# Fitting a helical minibinder against strands and loops

A surface built from strands and loops poses two chemical problems. Its exposed nonpolar side chains need covering, while any polar groups buried along the way need new partners to replace water. The target here, an allene oxide cyclase barrel-like domain-containing protein from Acidobacteriota, presented such a surface to an 85-residue minibinder.

Every structure and outcome below was computed, with a model's prediction rather than an assay deciding each result.

Target sequence: MRSTTRYFGLSLEVILLLASLGTTAFAKNPTCSEVGGAILTNIGGFGQIDGHPTTLGPATGDLKGAVGVEIKDVNQSSTVITVQHHWVTENGDTLNIDEAQAAGMFLPNSALFAITDYKITLSGGTGRFANATGQMNAIGEVDFSTGHAILRYSGQICYSAQERR

Starting binder: SKSLFFAKLEFGKMLGPDAEAFQKFRDLVNEFLEELPEDDEKEKEKIAAEVVEEFIEEKKDKPLSPEDLVKELKEFLEKEKKKLQ

Structure prediction before any mutation:
Amino acid sequence: MRSTTRYFGLSLEVILLLASLGTTAFAKNPTCSEVGGAILTNIGGFGQIDGHPTTLGPATGDLKGAVGVEIKDVNQSSTVITVQHHWVTENGDTLNIDEAQAAGMFLPNSALFAITDYKITLSGGTGRFANATGQMNAIGEVDFSTGHAILRYSGQICYSAQERR
Amino acid sequence: SKSLFFAKLEFGKMLGPDAEAFQKFRDLVNEFLEELPEDDEKEKEKIAAEVVEEFIEEKKDKPLSPEDLVKELKEFLEKEKKKLQ
């Protein structure tokens, strides 16, 4: 088969398609950022969602704003707490966070309940978090003499190229 | 709905920073849970939460030391255990 004309036509179409795909793929790759900060909340006295107690307080750092959880279940024997976050960043953009489990333990001879395993998964939100994804870890403690919770969060959030305004 | 976790938090606030008293409180509650004649763990926790909350309501405005609160809780739990048997 004489392929000279086919090489020219095919090569041009293939080059344009490859360049287009390559350029589009590279130009639209998601951008990921490290995030971290503190969560400073109090348990109780902030009302209820569907009969479940809530927490409320500030978040600091990269996701600075207001944060709280609905405490949906407490497993006493395993010391696992099932929570649903409500997180609004300072400019009003919100995080859509999957239901999470925080595992912990009481420290001996202490009123502190240490939170030792707590994964927070972001699956969208509003504004800059629309179509964003991410995962964070949190550790900290609840002081049962006050109800104050102090946690550090850290992780990564990946934004779609369209939501990088 | 009562939660034992929140009953513990509420009692912990009454005890304040007394870590020894809080540990004794936790030991008393664990002993009470073990001695309940209920098979369902969630129902045992609900019973314990209700009993602890009743004690808190009765004592919350009294000028009792953490040591005296724990001592009186022990007596209260013994009485409540007899009622449930």
């Amino acid at each position: 088969m004489r392929s000279t004309t086919r090489y020219f036509g095919l090569s041009l179409e293939v080059i344009l398609l490859l360049a287009s795909l390559g350029t589009t793929a590279f130009a639209k790759n998601p951008t990921c950022s490290e995030v971290g900060g503190a969560i400073l909340t109090n348990i109780g006295g902030f009302g209820q969602i569907d009969g479940h107690p809530t927490t409320l307080g500030p978040a600091t750092g990269d996701l600075k704003g207001a944060v709280g959880v609905e405490i949906k279940d407490v497993n006493q024997s395993s010391t696992v707490i099932t929570v649903q976050h409500h997180w609004v960043t300072e400019n009003g953009d919100t995080l859509n966070i999957d239901e999470a489990q925080a595992a912990g333990m009481f420290l001996p001879n202490s009123a502190l309940f240490a939170i030792t395993d707590y994964k927070i998964t972001l699956s969208g939100g509003t504004g800059r978090f629309a179509n964003a994804t991410g995962q964070m870890n949190a550790i900290g403690e609840v002081d049962f003499s006050t109800g104050h919770a102090i946690l550090r969060y850290s992780g990564q959030i990946c934004y779609s190229a369209q939501e990088r305004r | 709905s009562k939660s034992l976790f929140f009953a513990k938090l509420e009692f912990g606030k009454m005890l304040g920073p007394d870590a020894e008293a809080f540990q004794k409180f936790r030991d008393l509650v664990n002993e009470f849970l073990e001695e309940l004649p209920e098979d369902d763990e969630k129902e045992k926790e609900k019973i314990a939460a209700e009993v602890v909350e009743e004690f808190i309501e009765e004592k919350k405005d009294k000028p009792l030391s953490p040591e005296d609160l724990v001592k009186e809780l022990k007596e209260f739990l013994e009485k409540e255990k007899k009622k449930l048997q």

In the starting model, the binder's first helix laid F5, F6 and L9 over a nonpolar patch that included target I43, P53, V74, I81 and F144. The second helix met the target from F106 to A111, and the third reached target D73, V74 and Q76. Each round edited the running best and was compared with it.

## Round 1: A19G and E20Q

With A19G and E20Q together in the second helix, the design ranked higher and became the running best. Binder A19 had rested against target S110, whereas glycine formed a backbone-to-backbone hydrogen bond with it. Binder E20 had no consistent partner, but Q20 lay against target N109.

Removing the methyl group may have let the two backbones approach, although this round alone could not divide the credit between the edits.

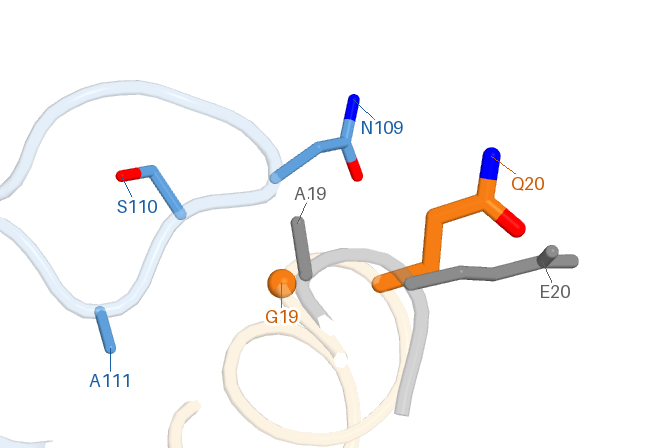
A19G and E20Q beside target N109, S110 and A111, with old side chains in gray, new ones in orange and target residues in blue. Throughout, dashed lines are the polar contacts of just the one model drawn; the description keeps to bonds found in a majority of the models.

## Round 2: P17Y

P17Y, in the loop between the first two helices, scored far below the running best and was dropped. The binder's proline had only grazed target S145, and the tyrosine variant could not be placed on the target with confidence.

So faint a contact does not explain the loss. Proline restricts the backbone, and it may have shaped the turn that positions both helices.

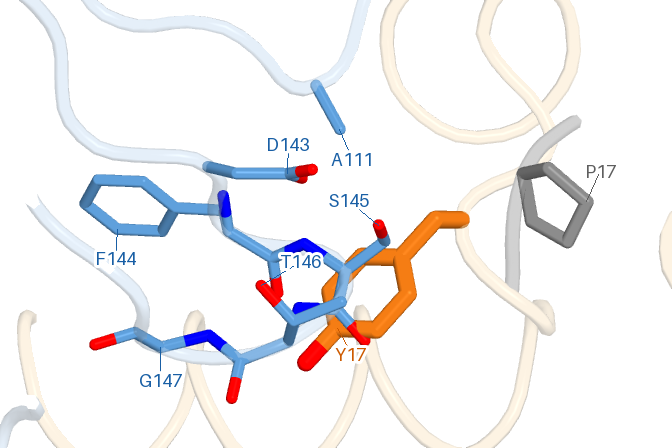
P17Y laid onto the earlier pose, near target A111 and the stretch from D143 to G147.

## Round 3: L9F and Q23R

The pair L9F and Q23R underperformed badly in silico, and neither edit was kept. Binder L9, in the first helix, had nestled against target I43 and F144. Binder Q23, in the second, had touched target N109 and hydrogen-bonded to its backbone. The variant had no reliable bound arrangement.

Phenylalanine might have crowded the nonpolar patch, or the longer, charged arginine might have suited the loop poorly. Either or both could have been responsible.

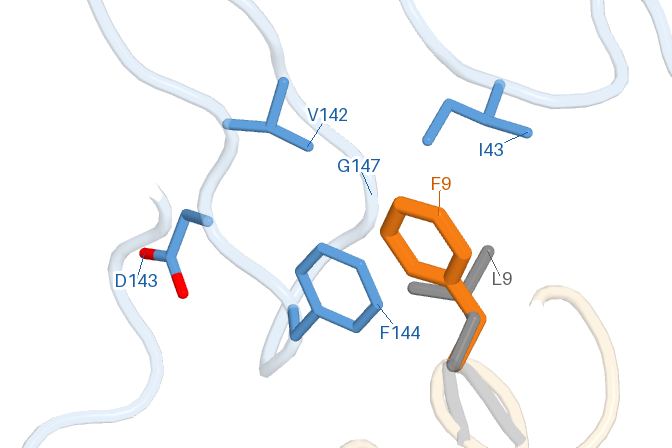
L9F laid onto the earlier pose, among target I43, V142, D143, F144 and G147.

## Round 4: Q23N

Predicted binding was much weaker with Q23N, so glutamine stayed. The binder's asparagine lost the hydrogen bond to the backbone of target N109 and only brushed that residue.

Asparagine offers the same amide on a side chain one carbon shorter, which suggests that the donor could no longer reach its partner.

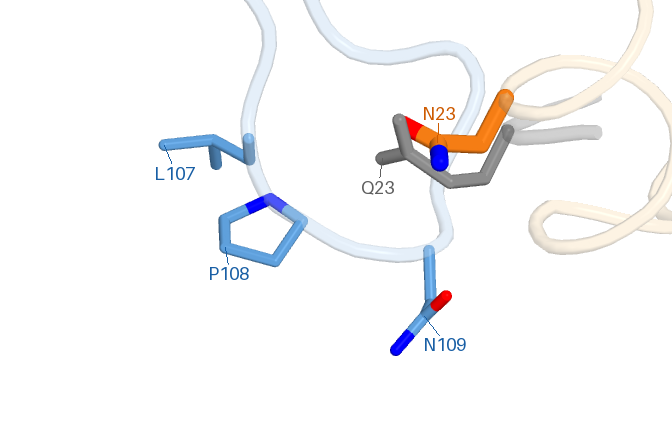
Q23N beside target L107, P108 and N109.

## Round 5: E45D

E45D, in the third helix, ranked about level with the running best and was not adopted. Like glutamate, the shorter aspartate sat against target Q76. Nearby, binder K42 lost its hydrogen bond to the backbone of target V74, so that bond appeared to contribute little.

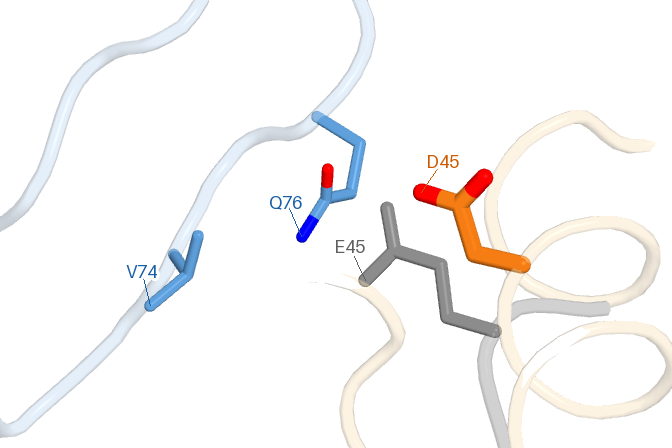
E45D with target V74 and Q76.

## Round 6: G19L

The modelled interaction got far weaker with G19L, and the edit was rejected. Binder G19 had made the backbone hydrogen bond to target S110, while leucine left the binding geometry uncertain.

Leucine generally suits a helix better than glycine does, so crowding is a likelier cause than lost helicity. Alanine had fitted without the bond, but a bulky, branched side chain probably had nowhere to go.

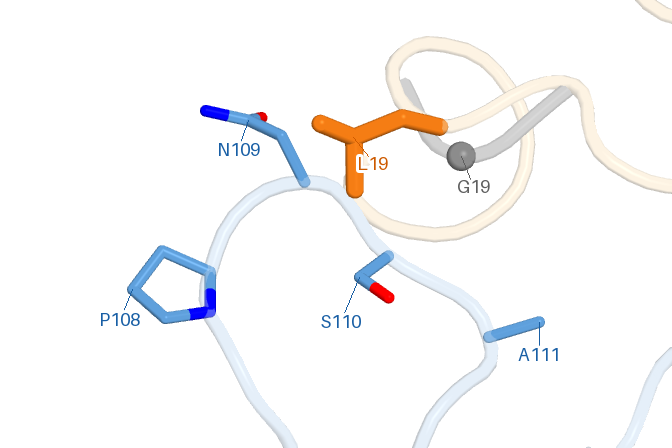
G19L laid onto the earlier pose, against target P108, N109, S110 and A111.

## Round 7: L9H

L9H made little difference to the ranking, and leucine was retained. The binder's histidine kept the contacts with target I43 and F144, added one with T146, and hydrogen-bonded to the backbone of F144. Elsewhere, binder S3 met target P53, while binder K13 lost touch with target T146.

The new bond may simply have offset the cost of burying a polar ring. Since this ring fitted, the result in round 3 could not be read as a ban on aromatic side chains here.

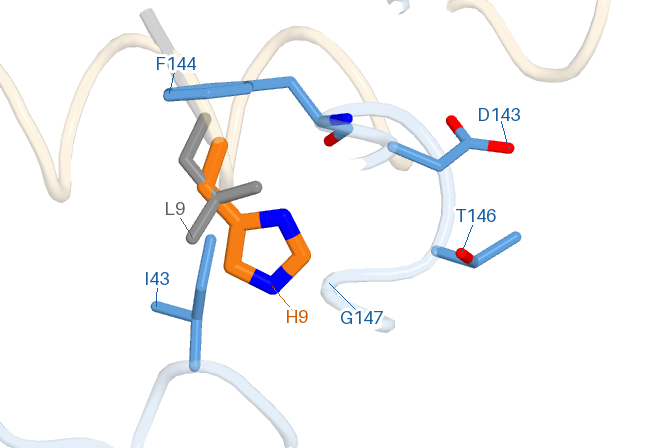
L9H among target I43, D143, F144, T146 and G147.

## Round 8: K13E

Reversing a charge in the first helix with K13E sent the design far down the ranking, and it was discarded. Binder K13 had leaned on target T146, but with glutamate no dependable pose emerged.

Target D143 lies in the same stretch of chain, so repulsion is plausible. The lysine had shown no salt bridge, however, and its side-chain contact with T146 had disappeared harmlessly in round 7, so the cause remained unclear.

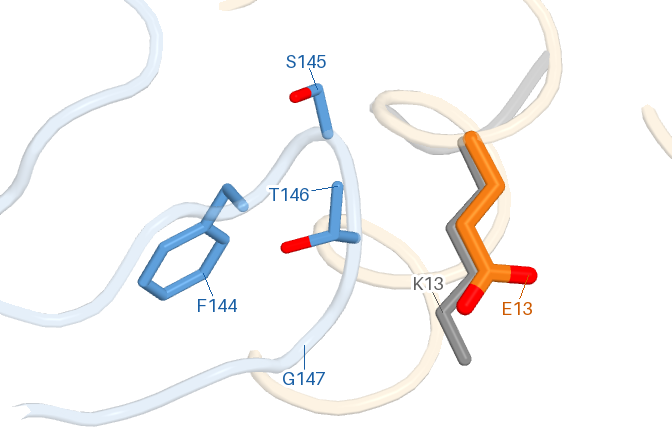
K13E laid onto the earlier pose, beside target F144, S145, T146 and G147.

## Round 9: F6M

F6M outperformed the running best in silico and replaced it. In the first helix, binder F6 had touched only target P53, whereas methionine reached both P53 and I43. Binder L9 also picked up a contact with target G147.

Methionine is nonpolar but flexible, and it probably followed the contour of these strand residues more closely than a rigid ring could.

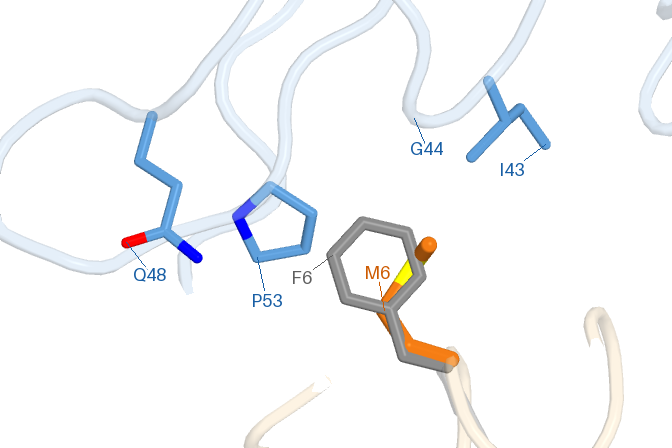
F6M near target I43, G44, Q48 and P53.

## Round 10: R26G

R26G, in the second helix, ranked far lower, so arginine remained. Binder R26 had lain against target F106, and the glycine variant gave no trustworthy placement.

Arginine can cover an aromatic ring with its aliphatic stem or its flat, charged tip. Glycine removes both and can also destabilize a helix, so lost packing and a looser fold were both possible explanations.

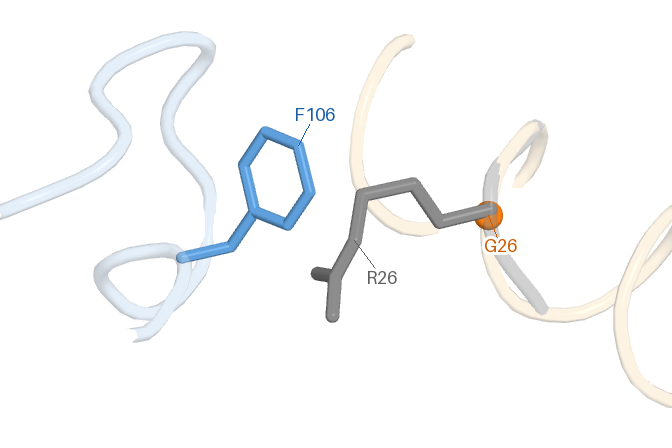
R26G laid onto the earlier pose, next to target F106.

## Round 11: Q20E

Undoing one of the first edits with Q20E left predicted binding essentially unchanged, and Q20 was kept. The binder's glutamate only skimmed target N109, where glutamine had made fuller contact.

That contact therefore seemed dispensable, pointing to A19G as the likely source of the gain in round 1.

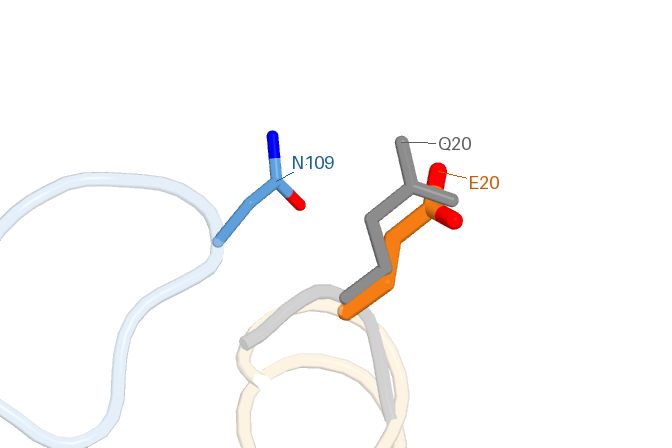
Q20E next to target N109.

## Round 12: E45D

Tried again with M6 now in place, E45D scored about the same as the running best and was set aside. This time the aspartate hardly reached target Q76, and binder K42 again lost its bond to the backbone of target V74. Both observations suggested that this part of the third helix bore little of the load.

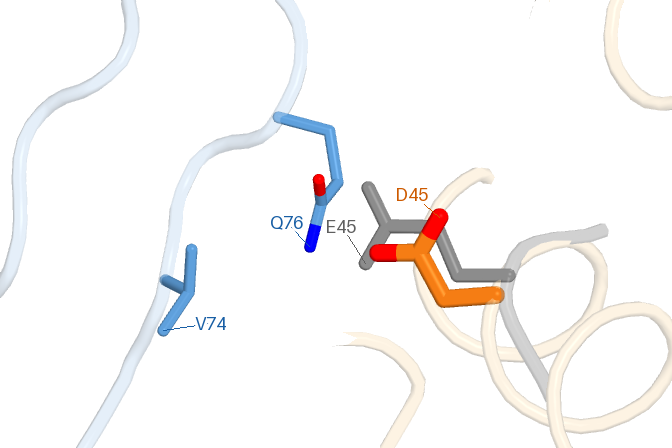
E45D on the M6 design, with target V74 and Q76.

## Round 13: K2T

With K2T, in the binder's N-terminal loop, predicted binding was stronger, and the variant became the running best. Lysine had held no steady contact, but threonine settled against target P53, I71 and D73. Binder S1 gained backbone hydrogen bonds, one to target D73 and another to the backbone of V74.

Binder F5 shifted from target I71 to I81, binder L9 left target G147, and binder K42 lost its salt bridge to target D73. Threonine is compact and favors an extended backbone, which may have helped the terminus lie along the target strand and outweighed those losses.

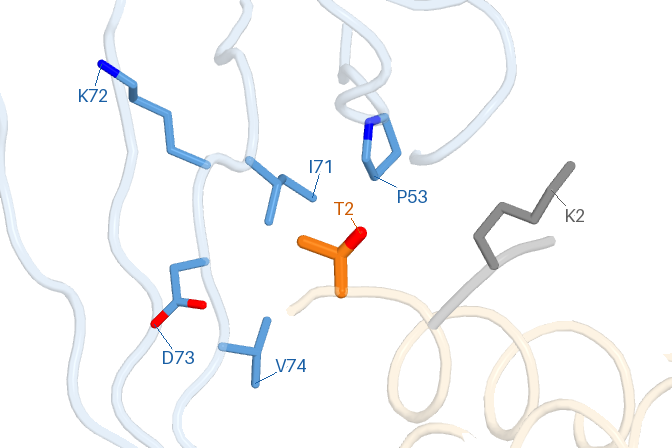
K2T with the old binder laid onto the new pose, beside target P53, I71, K72, D73 and V74.

## Round 14: Q23H

The modelled interaction held roughly steady with Q23H, which was not carried forward. The binder's histidine preserved both the contact with target N109 and the hydrogen bond to its backbone, and it also touched target P108.

Histidine can place a donor nitrogen about as far out as glutamine can, which fits the idea that asparagine had been too short.

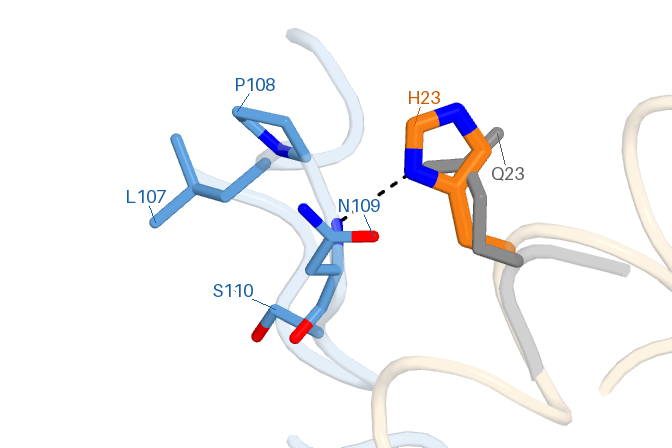
Q23H beside target L107, P108, N109 and S110.

## Round 15: E45H

E45H ranked neither clearly higher nor lower, and glutamate stayed. The binder's histidine rested on target Q76 just as glutamate had, so this contact did not appear to need a negative charge.

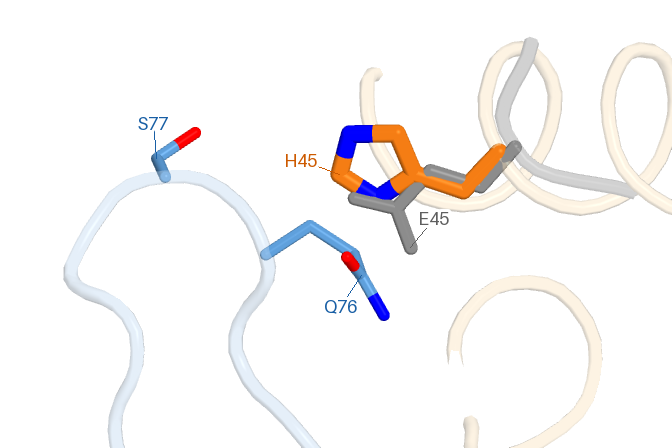
E45H near target Q76 and S77.

## The resulting design

The overall best was the design from round 13, carrying K2T, F6M, A19G and E20Q. It ranked far above the starting binder, and its interface was predicted with confidence.

Final binder: STSLFMAKLEFGKMLGPDGQAFQKFRDLVNEFLEELPEDDEKEKEKIAAEVVEEFIEEKKDKPLSPEDLVKELKEFLEKEKKKLQ

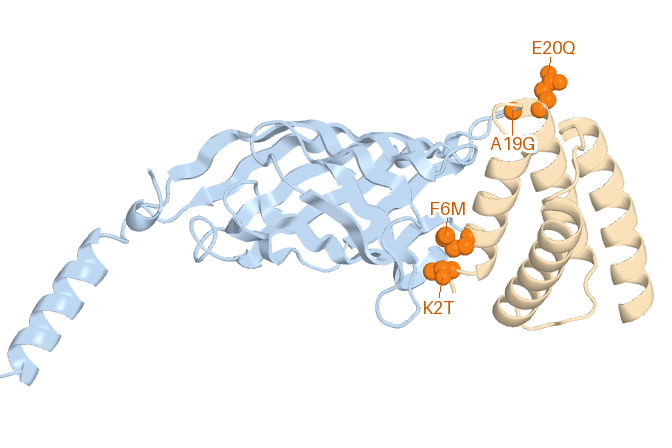
The final complex, with the target in pale blue, the binder in pale orange and side chains that differ from the start as orange spheres.

## What this target wants from a binder

The predictions favor a nonpolar core, with binder F5, M6 and L9 covering the patch around target I43, P53 and F144, and binder F22 against target F106, A111 and F144. Flexible methionine was preferred to phenylalanine at position 6, and position 9 tolerated histidine. F5 and F22 were never edited, so their importance rests on their contacts alone.

Around that core, the predictions favor hydrogen bonds to the target's backbone. In the binder, that means compact threonine at position 2 so that S1 can pair with target V74, glycine at 19 against target S110, and glutamine or histidine at 23 to reach target N109. Binder positions 20 and 45 accepted each of the polar alternatives tried.

They also favor keeping binder K13, P17 and R26, where glutamate, tyrosine and glycine, respectively, were very costly. The other changes to avoid are bulk at position 19, a shortened donor at 23, and L9F combined with Q23R.